The target is a bacterial protein containing an ArsR-type helix-turn-helix domain, a fold common among DNA-binding transcriptional regulators.

Target sequence: MTRSLQIKAMASEVRLSILRYLAQAKQHFGHQWSADPETFGVCMTLIAEMLEVSQPTASRHLDILRQAGFITVRRHQKWSYCQRNEAGIQDYLAWLQQQLALPGAAAAANAASGRSPGQTAFRA

The starting design is a 65-residue minibinder with the sequence: MSGFSPRFREQFRLGSRHFALMVRQIRRESPEEEQAEEIADTYRQFMGGVARNLAEDRRAQAAAQ

The predicted pose of the binder on its target:
């Protein structure tokens, strides 16, 4: 159920862009002077502007991310402000890593590191 | 704006544009009897941001002395 929503939410370059920009909210939205973009959240109007889409389109993407638990939305007066939900994102990544058997990717990298003698010769 | 950093000036320009977009949305979407109050609240929020960023810019310039 929730995992289906999370997979759907991540299956969009637009929604991944939203998450990337929100990860560096102060850098990208430092011009939001109505509220602190890092601690309060980024106004949906600025997210729509960044994406170069209509506000209804931005709202739809943000709602998908919210339902998946990847962002939280705080309302203040008329305005909606969005923040990344780091715990939700990390929980999803840990689950996905487990589903893909990625702990073996670390073990495979360790096995492959035995073939990196060229790295030491390259640095010497 | 002379005495303000280039970063502050650019941020003010972009922030003012965002404020204008918020006002435009209020005029388009809010009932007419609510618009004046919503615009005034939005303006107060924006001016709070101006004051904070002006103080920050002054401190950053003083620290660079």
């Amino acid at each position: 159920m929730t995992r289906s929503l999370q997979i759907k939410a991540m299956a969009s370059e637009v929604r991944l862009s939203i998450l990337r920009y929100l990860a560096q909210a102060k850098q990208h939205f430092g011009h939001q002077w109505s509220a602190d973009p890092e601690t309060f959240g980024v106004c949906m109007t600025l997210i729509a502007e960044m994406l170069e889409v209509s506000q209804p389109t931005a709202s739809r993407h943000l709602d998908i991310l919210r339902q998946a638990g990847f962002i939280t939305v705080r309302r203040h007066q008329k305005w909606s402000y969005c923040q990344r939900n780091e715990a939700g994102i990390q929980d999803y990544l840990a689950w996905l890593q487990q589903q893909l058997a990625l702990p073996g990717a670390a073990a495979a990298a360790n096995a492959a590191s035995g073939r990196s003698p060229g790295q030491t010769a390259f640095r010497a | 704006m002379s005495g303000f950093s280039p970063r502050f000036r650019e941020q003010f320009r972009l922030g003012s544009r965002h404020f204008a977009l918020m006002v435009r949305q209020i005029r388009r979407e809010s009932p007419e009897e609510e618009q004046a109050e919503e615009i005034a609240d939005t303006y107060r929020q924006f001016m709070g941001g101006v004051a904070r960023n002006l103080a920050e810019d002054r401190r950053a310039q003083a620290a660079a002395q």

The site on the target comprises the loop residues H31, Q32, W33, S34, C43 and K78, the helical residues T45, L46, E49 and Q55, and the strand residues W79 and Y81. All structures and all effects of sequence changes described here are computed, not measured.

The starting binder meets this site mainly through two helices. In helix 1, F8, Q11, F12 and L14 lie against the target loop around H31 and W33. Binder R17 forms a salt bridge with target E49, binder H18 meets target C43, T45 and L46, and binder M22, Q25 and I26 gather around target W79. Helix 2 approaches target W33 through F46, G49, V50, R52 and N53. Each mutant is made from, and compared with, the best design so far, called the reference.

The first mutant combines G15K and R24A, both in helix 1, and its predicted affinity rises over that of the starting design. Binder G15 only grazes target H31, whereas K15 rests against H31 and W33 and makes a backbone hydrogen bond with W33. Binder H18, F19 and M22 also come into contact with target W33, while binder F8 leaves it and binder Q11 loses its contact with target G30 and its hydrogen bond to the H31 backbone. Position 24 has no lasting contact with the target as either arginine or alanine. The long aliphatic stem of lysine plausibly suits the aromatic rings of the loop, although the effects of the two edits cannot be separated. Both are carried forward.

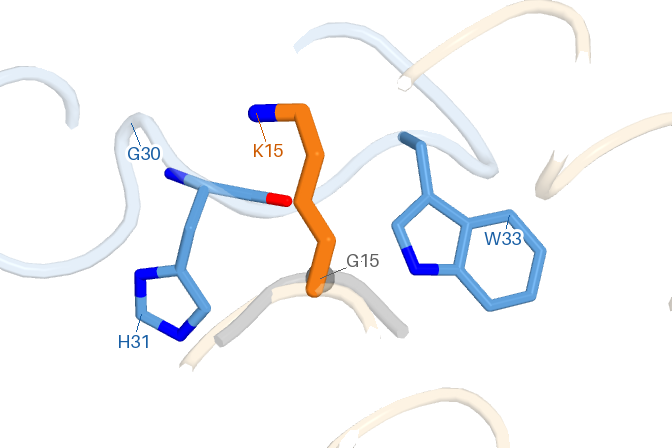
Close-up of G15K, with the old side chain in gray, the new one in orange and target G30, H31 and W33 in blue. Throughout, dashed lines are the polar contacts of just the one model drawn; some don't hold up in repeat predictions, and the text doesn't count them.

H18Y, in helix 1, outperforms the reference in silico. The histidine lies against target W33 and L46. Tyrosine keeps these contacts, extends to target Q32, S34 and C43, and forms a hydrogen bond with S34. Its larger ring probably fills the space between the W33 loop and L46 more completely while still offering a polar group. Elsewhere, binder E38 gains a salt bridge with target K78, and binder Q11 loses contact with target H31. This mutant becomes the reference.

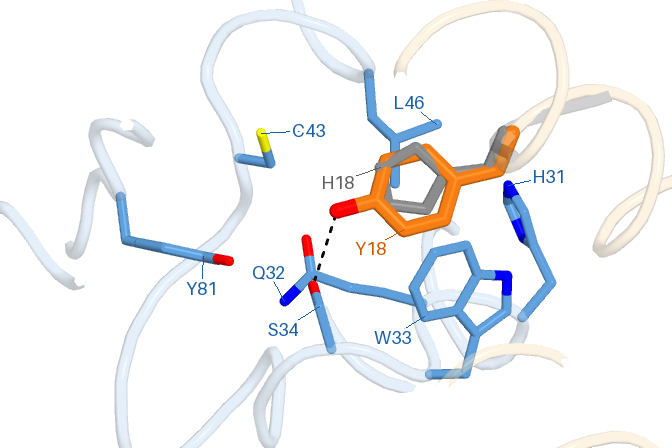
H18Y among target H31, Q32, W33, S34, C43, L46 and Y81.

With G48A, in helix 2, predicted binding is reduced. Neither glycine nor alanine makes a persistent contact with the target here, so the contacts do not explain the loss. Alanine generally favors a helix more than glycine does, but that tendency is no guarantee of a better complex. G48 is retained.

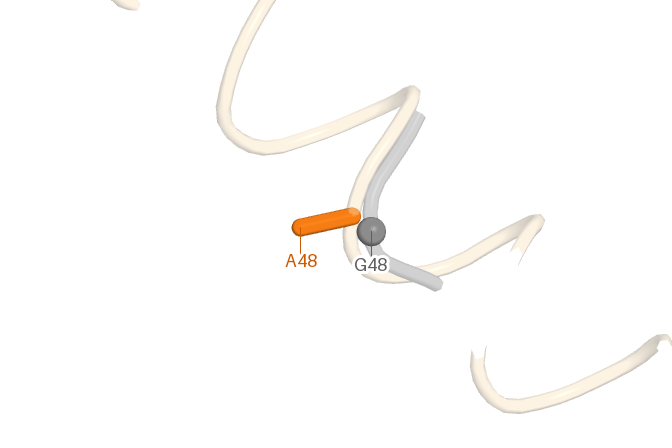
Close-up of G48A, with no target residue near enough to be drawn.

The helix 1 mutant K15H ranks far lower than the reference. Like lysine, histidine touches target H31 and W33 and makes the backbone hydrogen bond with W33, so no lost contact accounts for so large a drop. One possibility is that a flexible lysine fits against these rings in a way that a shorter, rigid imidazole cannot; the loss of positive charge may also matter. The reference keeps K15.

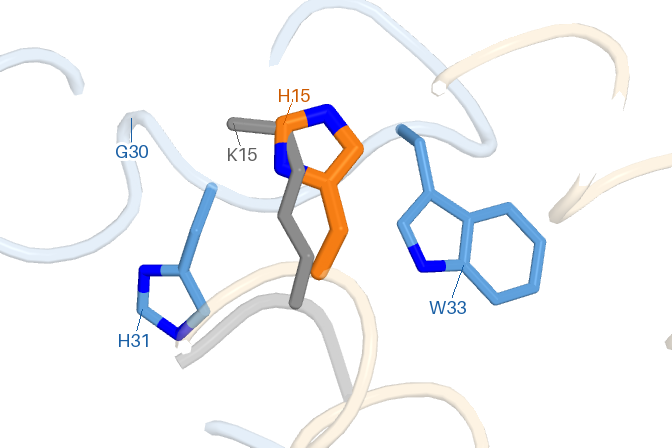
K15H beside target G30, H31 and W33.

Y18F, L21F and Q25V are introduced together in helix 1, and predicted affinity falls sharply. In the reference, binder Y18 is hydrogen-bonded to target S34, binder L21 rests on target T45 and E49, and binder Q25 lies against target W79 while hydrogen-bonding to T45 and Q55. The mutant cannot be placed reliably on the target, so its contacts are unknown. The edits remove the hydrogen-bonding groups at positions 18 and 25 and add bulk at position 21, and any of these changes could contribute. None is kept.

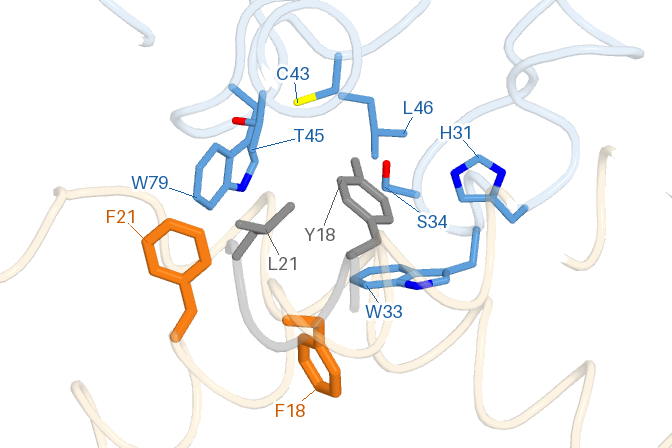
Y18F and L21F, with the mutant laid onto the reference pose, near target W33, S34, C43, T45, L46 and W79.

A mutant carrying Y18L in helix 1 with E38D and Q45F in helix 2 underperforms in silico by a wide margin. In the reference, binder Y18 sits between the target's W33 loop and L46, binder E38 pairs with target K78, and binder Q45 touches target W33. The mutant is modelled in a different pose: L18 meets target F122, D38 forms a salt bridge with target K8, and F45 lies against target A11, S12, E13 and L16. The move suggests that the edits together spoil the fit at the original site, although no single one can be blamed. All three are discarded.

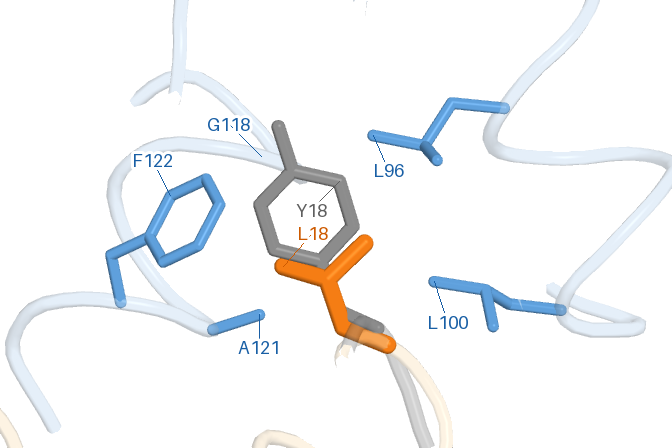
Y18L, with the reference binder laid onto the mutant's pose, near target L96, L100, G118, A121 and F122.

Predicted binding is improved by Q45V, in helix 2. Glutamine and valine both contact target W33, so the partner is the same and only the character of the side chain changes. A compact, nonpolar residue probably suits the indole ring better than a flexible amide, which is costly to shield from water. V45 enters the reference.

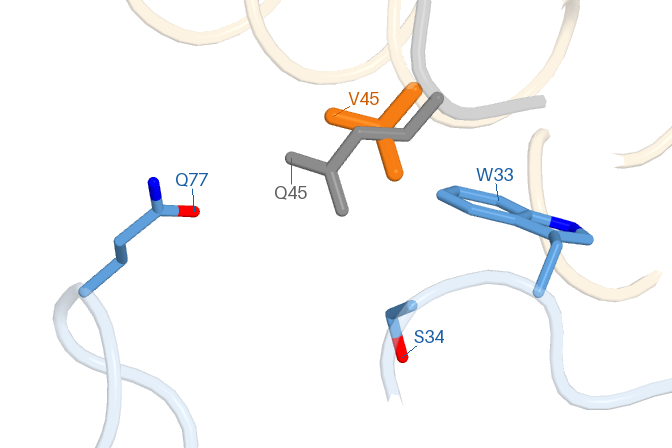
Q45V with target W33, S34 and Q77.

Q25E, in helix 1, ranks lower. Glutamate reproduces the contacts that glutamine makes in the current reference, a hydrogen bond to target T45 and packing against target W79. The two side chains are nearly identical in shape, so the loss may reflect the cost of placing a charge at the interface with no additional hydrogen bonds to compensate. The reference is unchanged.

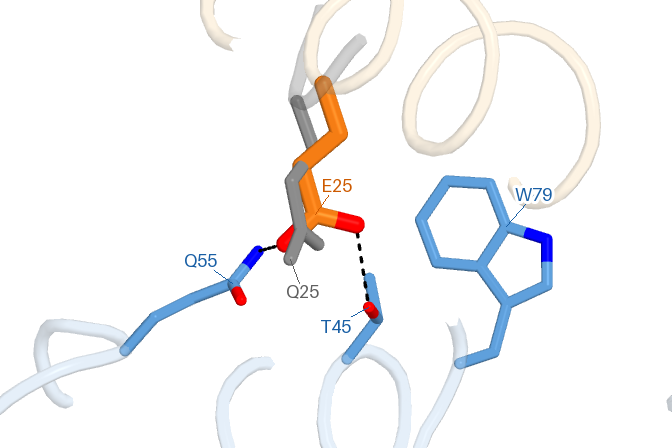
Q25E with target T45, Q55 and W79.

When Q25E is combined with the helix 2 edits T42I and G49S, predicted affinity rises. Where binder Q25 hydrogen-bonds to target T45 and leans on W79, E25 now lies against T45 and hydrogen-bonds to target T45, Q55 and W79. Binder T42 touches only target W33, whereas I42 spans W33 and W79. Binder S49 settles against target W33, which G49 merely brushes, and binder E38 gains packing against target K78.

Because Q25E alone is unfavorable, the gain appears to depend on one or both of the helix 2 edits. They may seat the binder so that the carboxylate finds enough partners to offset its charge, but whether glutamate is better than glutamine in this setting is untested. All three edits are carried forward.

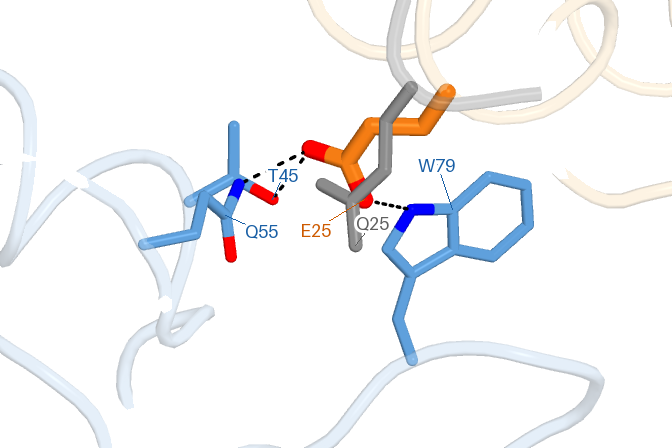
Q25E, as made alongside T42I and G49S, with target T45, Q55 and W79.

D41E, in helix 2, leaves predicted binding essentially unchanged. The aspartate has no stable contact with the target in the reference, and the longer glutamate only just reaches target Q77. Such a marginal contact, with the charge conserved, seems to add little. D41 stays.

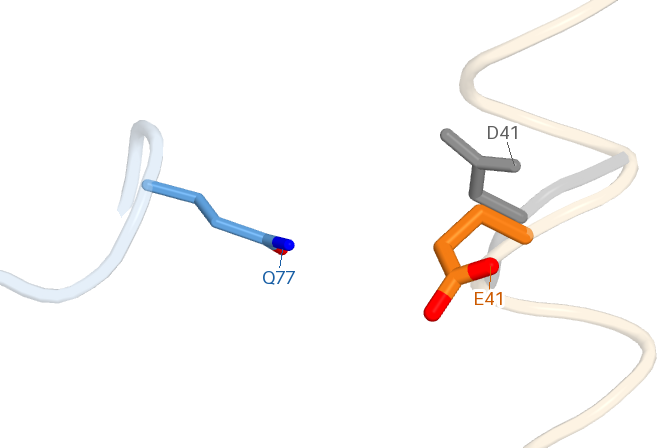
D41E near target Q77.

The N53S mutant, also altered in helix 2, ranks about level with the reference. Although binder N53 touches target W33 in the starting design, it no longer holds a consistent contact, and serine makes none either. Exchanging small polar residues here appears to matter little, and the edit is not adopted.

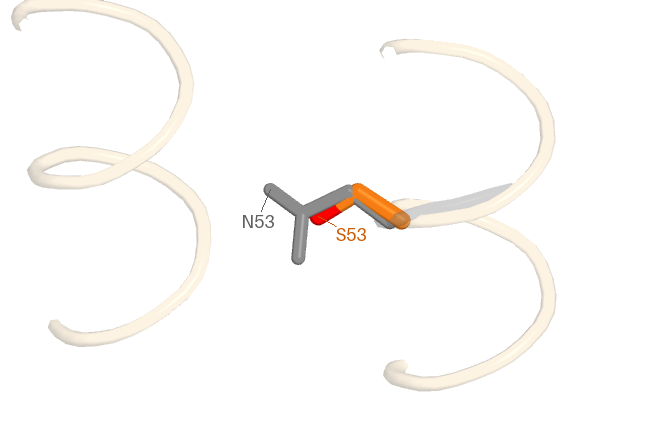
Close-up of N53S, with no target residue within drawing distance.

Y18H restores the starting residue at this helix 1 position, and predicted affinity falls. Histidine contacts target Q32, W33 and L46 and forms a hydrogen bond with W33, but it lacks the tyrosine's packing against target S34 and C43 and its hydrogen bond to S34. The result agrees with the earlier H18Y mutant and suggests that a hydrogen bond to W33 does not make up for the reach of the phenol ring. Y18 is retained.

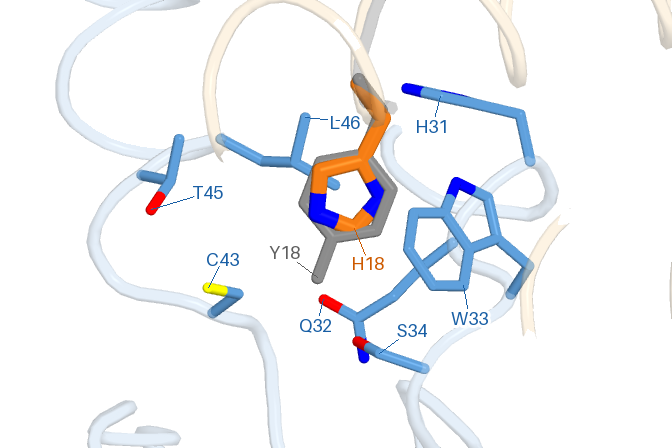
Y18H among target H31, Q32, W33, S34, C43, T45 and L46.

Y18N, at the same position, underperforms in silico. Asparagine keeps only the contacts with target W33 and L46, giving up those with Q32, S34 and C43, including the S34 hydrogen bond. Polarity alone thus seems insufficient where the side chain is too short to fill the space. The tyrosine again stays.

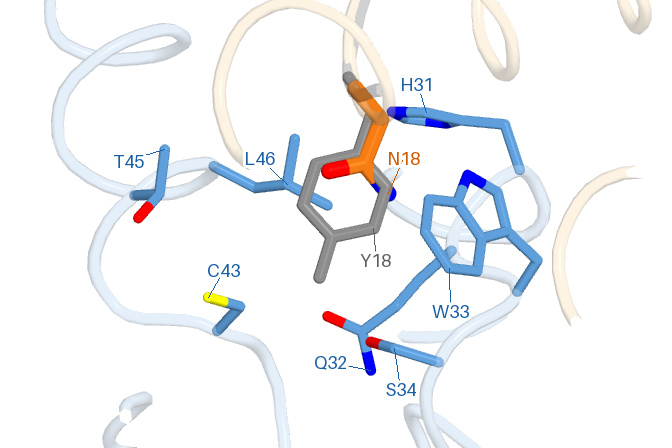
Y18N among target H31, Q32, W33, S34, C43, T45 and L46.

With M22W, in helix 1, predicted binding is greatly reduced. Binder M22 lies against both target W33 and W79. Tryptophan keeps these partners and adds target S34, but nearby binder E25 loses its hydrogen bonds to target T45 and W79 and shifts its packing from T45 to W79. The rigid indole probably crowds a space that suits flexible methionine and disturbs the neighboring polar network. An added contact at the edited position can therefore come with losses elsewhere. M22 is kept.

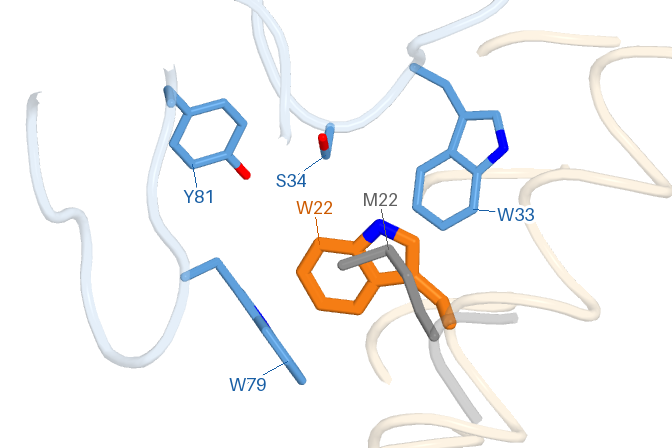
M22W with target W33, S34, W79 and Y81.

S30T, in the binder loop between the helices, makes no appreciable difference to predicted affinity. Serine and threonine both make only glancing contact with target K78, and the added methyl group finds no new partner. The reference retains S30.

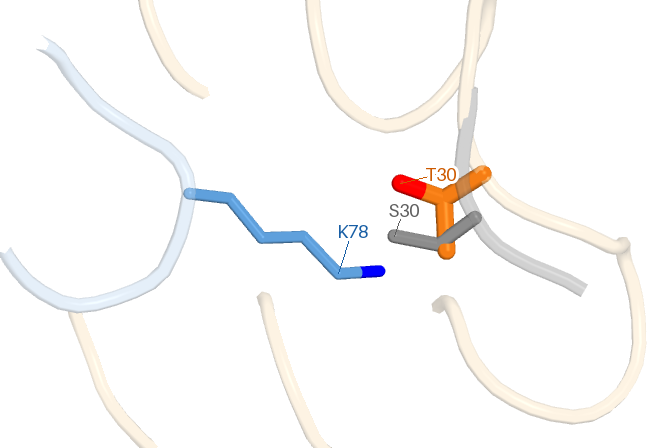
S30T near target K78.

The helix 2 mutant V45W ranks much lower. Valine touches only target W33, whereas tryptophan also reaches target S34 and Q77. Binder E34 gains a salt bridge with target K78, but binder E25 no longer packs against target T45. The large ring may shift the binder on the site in a way that the added contacts do not repay. Together with Q45V, this suggests a preference for a side chain that is both nonpolar and small, and V45 remains.

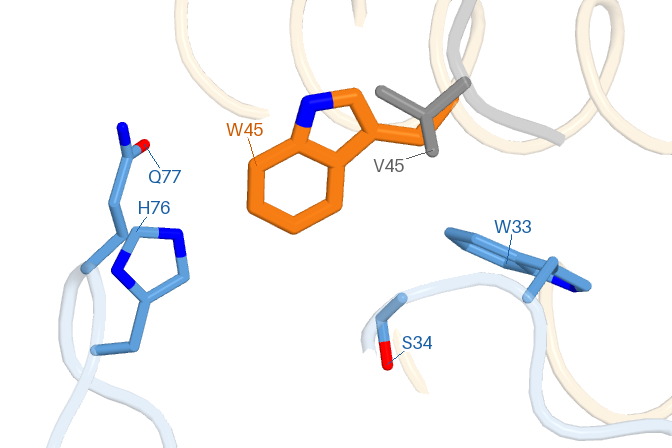
V45W with target W33, S34, H76 and Q77.

The best design overall is the reference produced by the Q25E, T42I and G49S mutant. It carries G15K, H18Y, R24A, Q25E, T42I, Q45V and G49S, ranks far higher than the starting design, and has a confidently predicted interface.

Final sequence: MSGFSPRFREQFRLKSRYFALMVAEIRRESPEEEQAEEIADIYRVFMGSVARNLAEDRRAQAAAQ

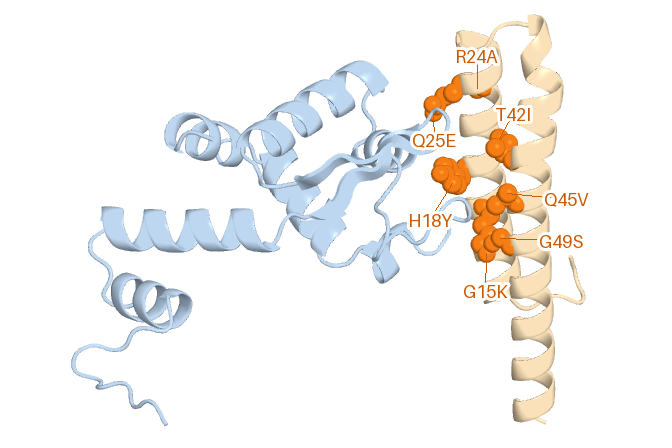
The whole final complex, with the target in pale blue, the binder in pale orange and the side chains that differ from the start as orange spheres.

Taken together, the predictions favor a binder that surrounds target W33 from both helices and also covers target W79. Binder K15, Y18, F19 and M22 meet W33 from helix 1, and I42, V45, F46 and S49 meet it from helix 2. Among the residues tried, position 18 does best with tyrosine, which reaches target C43 and L46 and hydrogen-bonds to S34. Position 15 favors a long, flexible lysine against target H31 and W33, position 22 a pliable methionine between the target tryptophans, and position 45 a compact valine. Binder E25, which hydrogen-bonds to target T45, Q55 and W79, is supported only as a set with I42 and S49. Around this core, the modelled interface includes salt bridges from binder R17 to target E49 and from binder E38 to target K78, along with packing by binder L14, L21 and I26, although none of these is tested alone.

The predictions disfavor tryptophan at binder positions 22 and 45, smaller polar residues at 18, histidine at 15, alanine at 48, and glutamate at 25 without its accompanying edits. Conservative changes at the peripheral positions 30, 41 and 53 are tolerated but bring no predicted gain.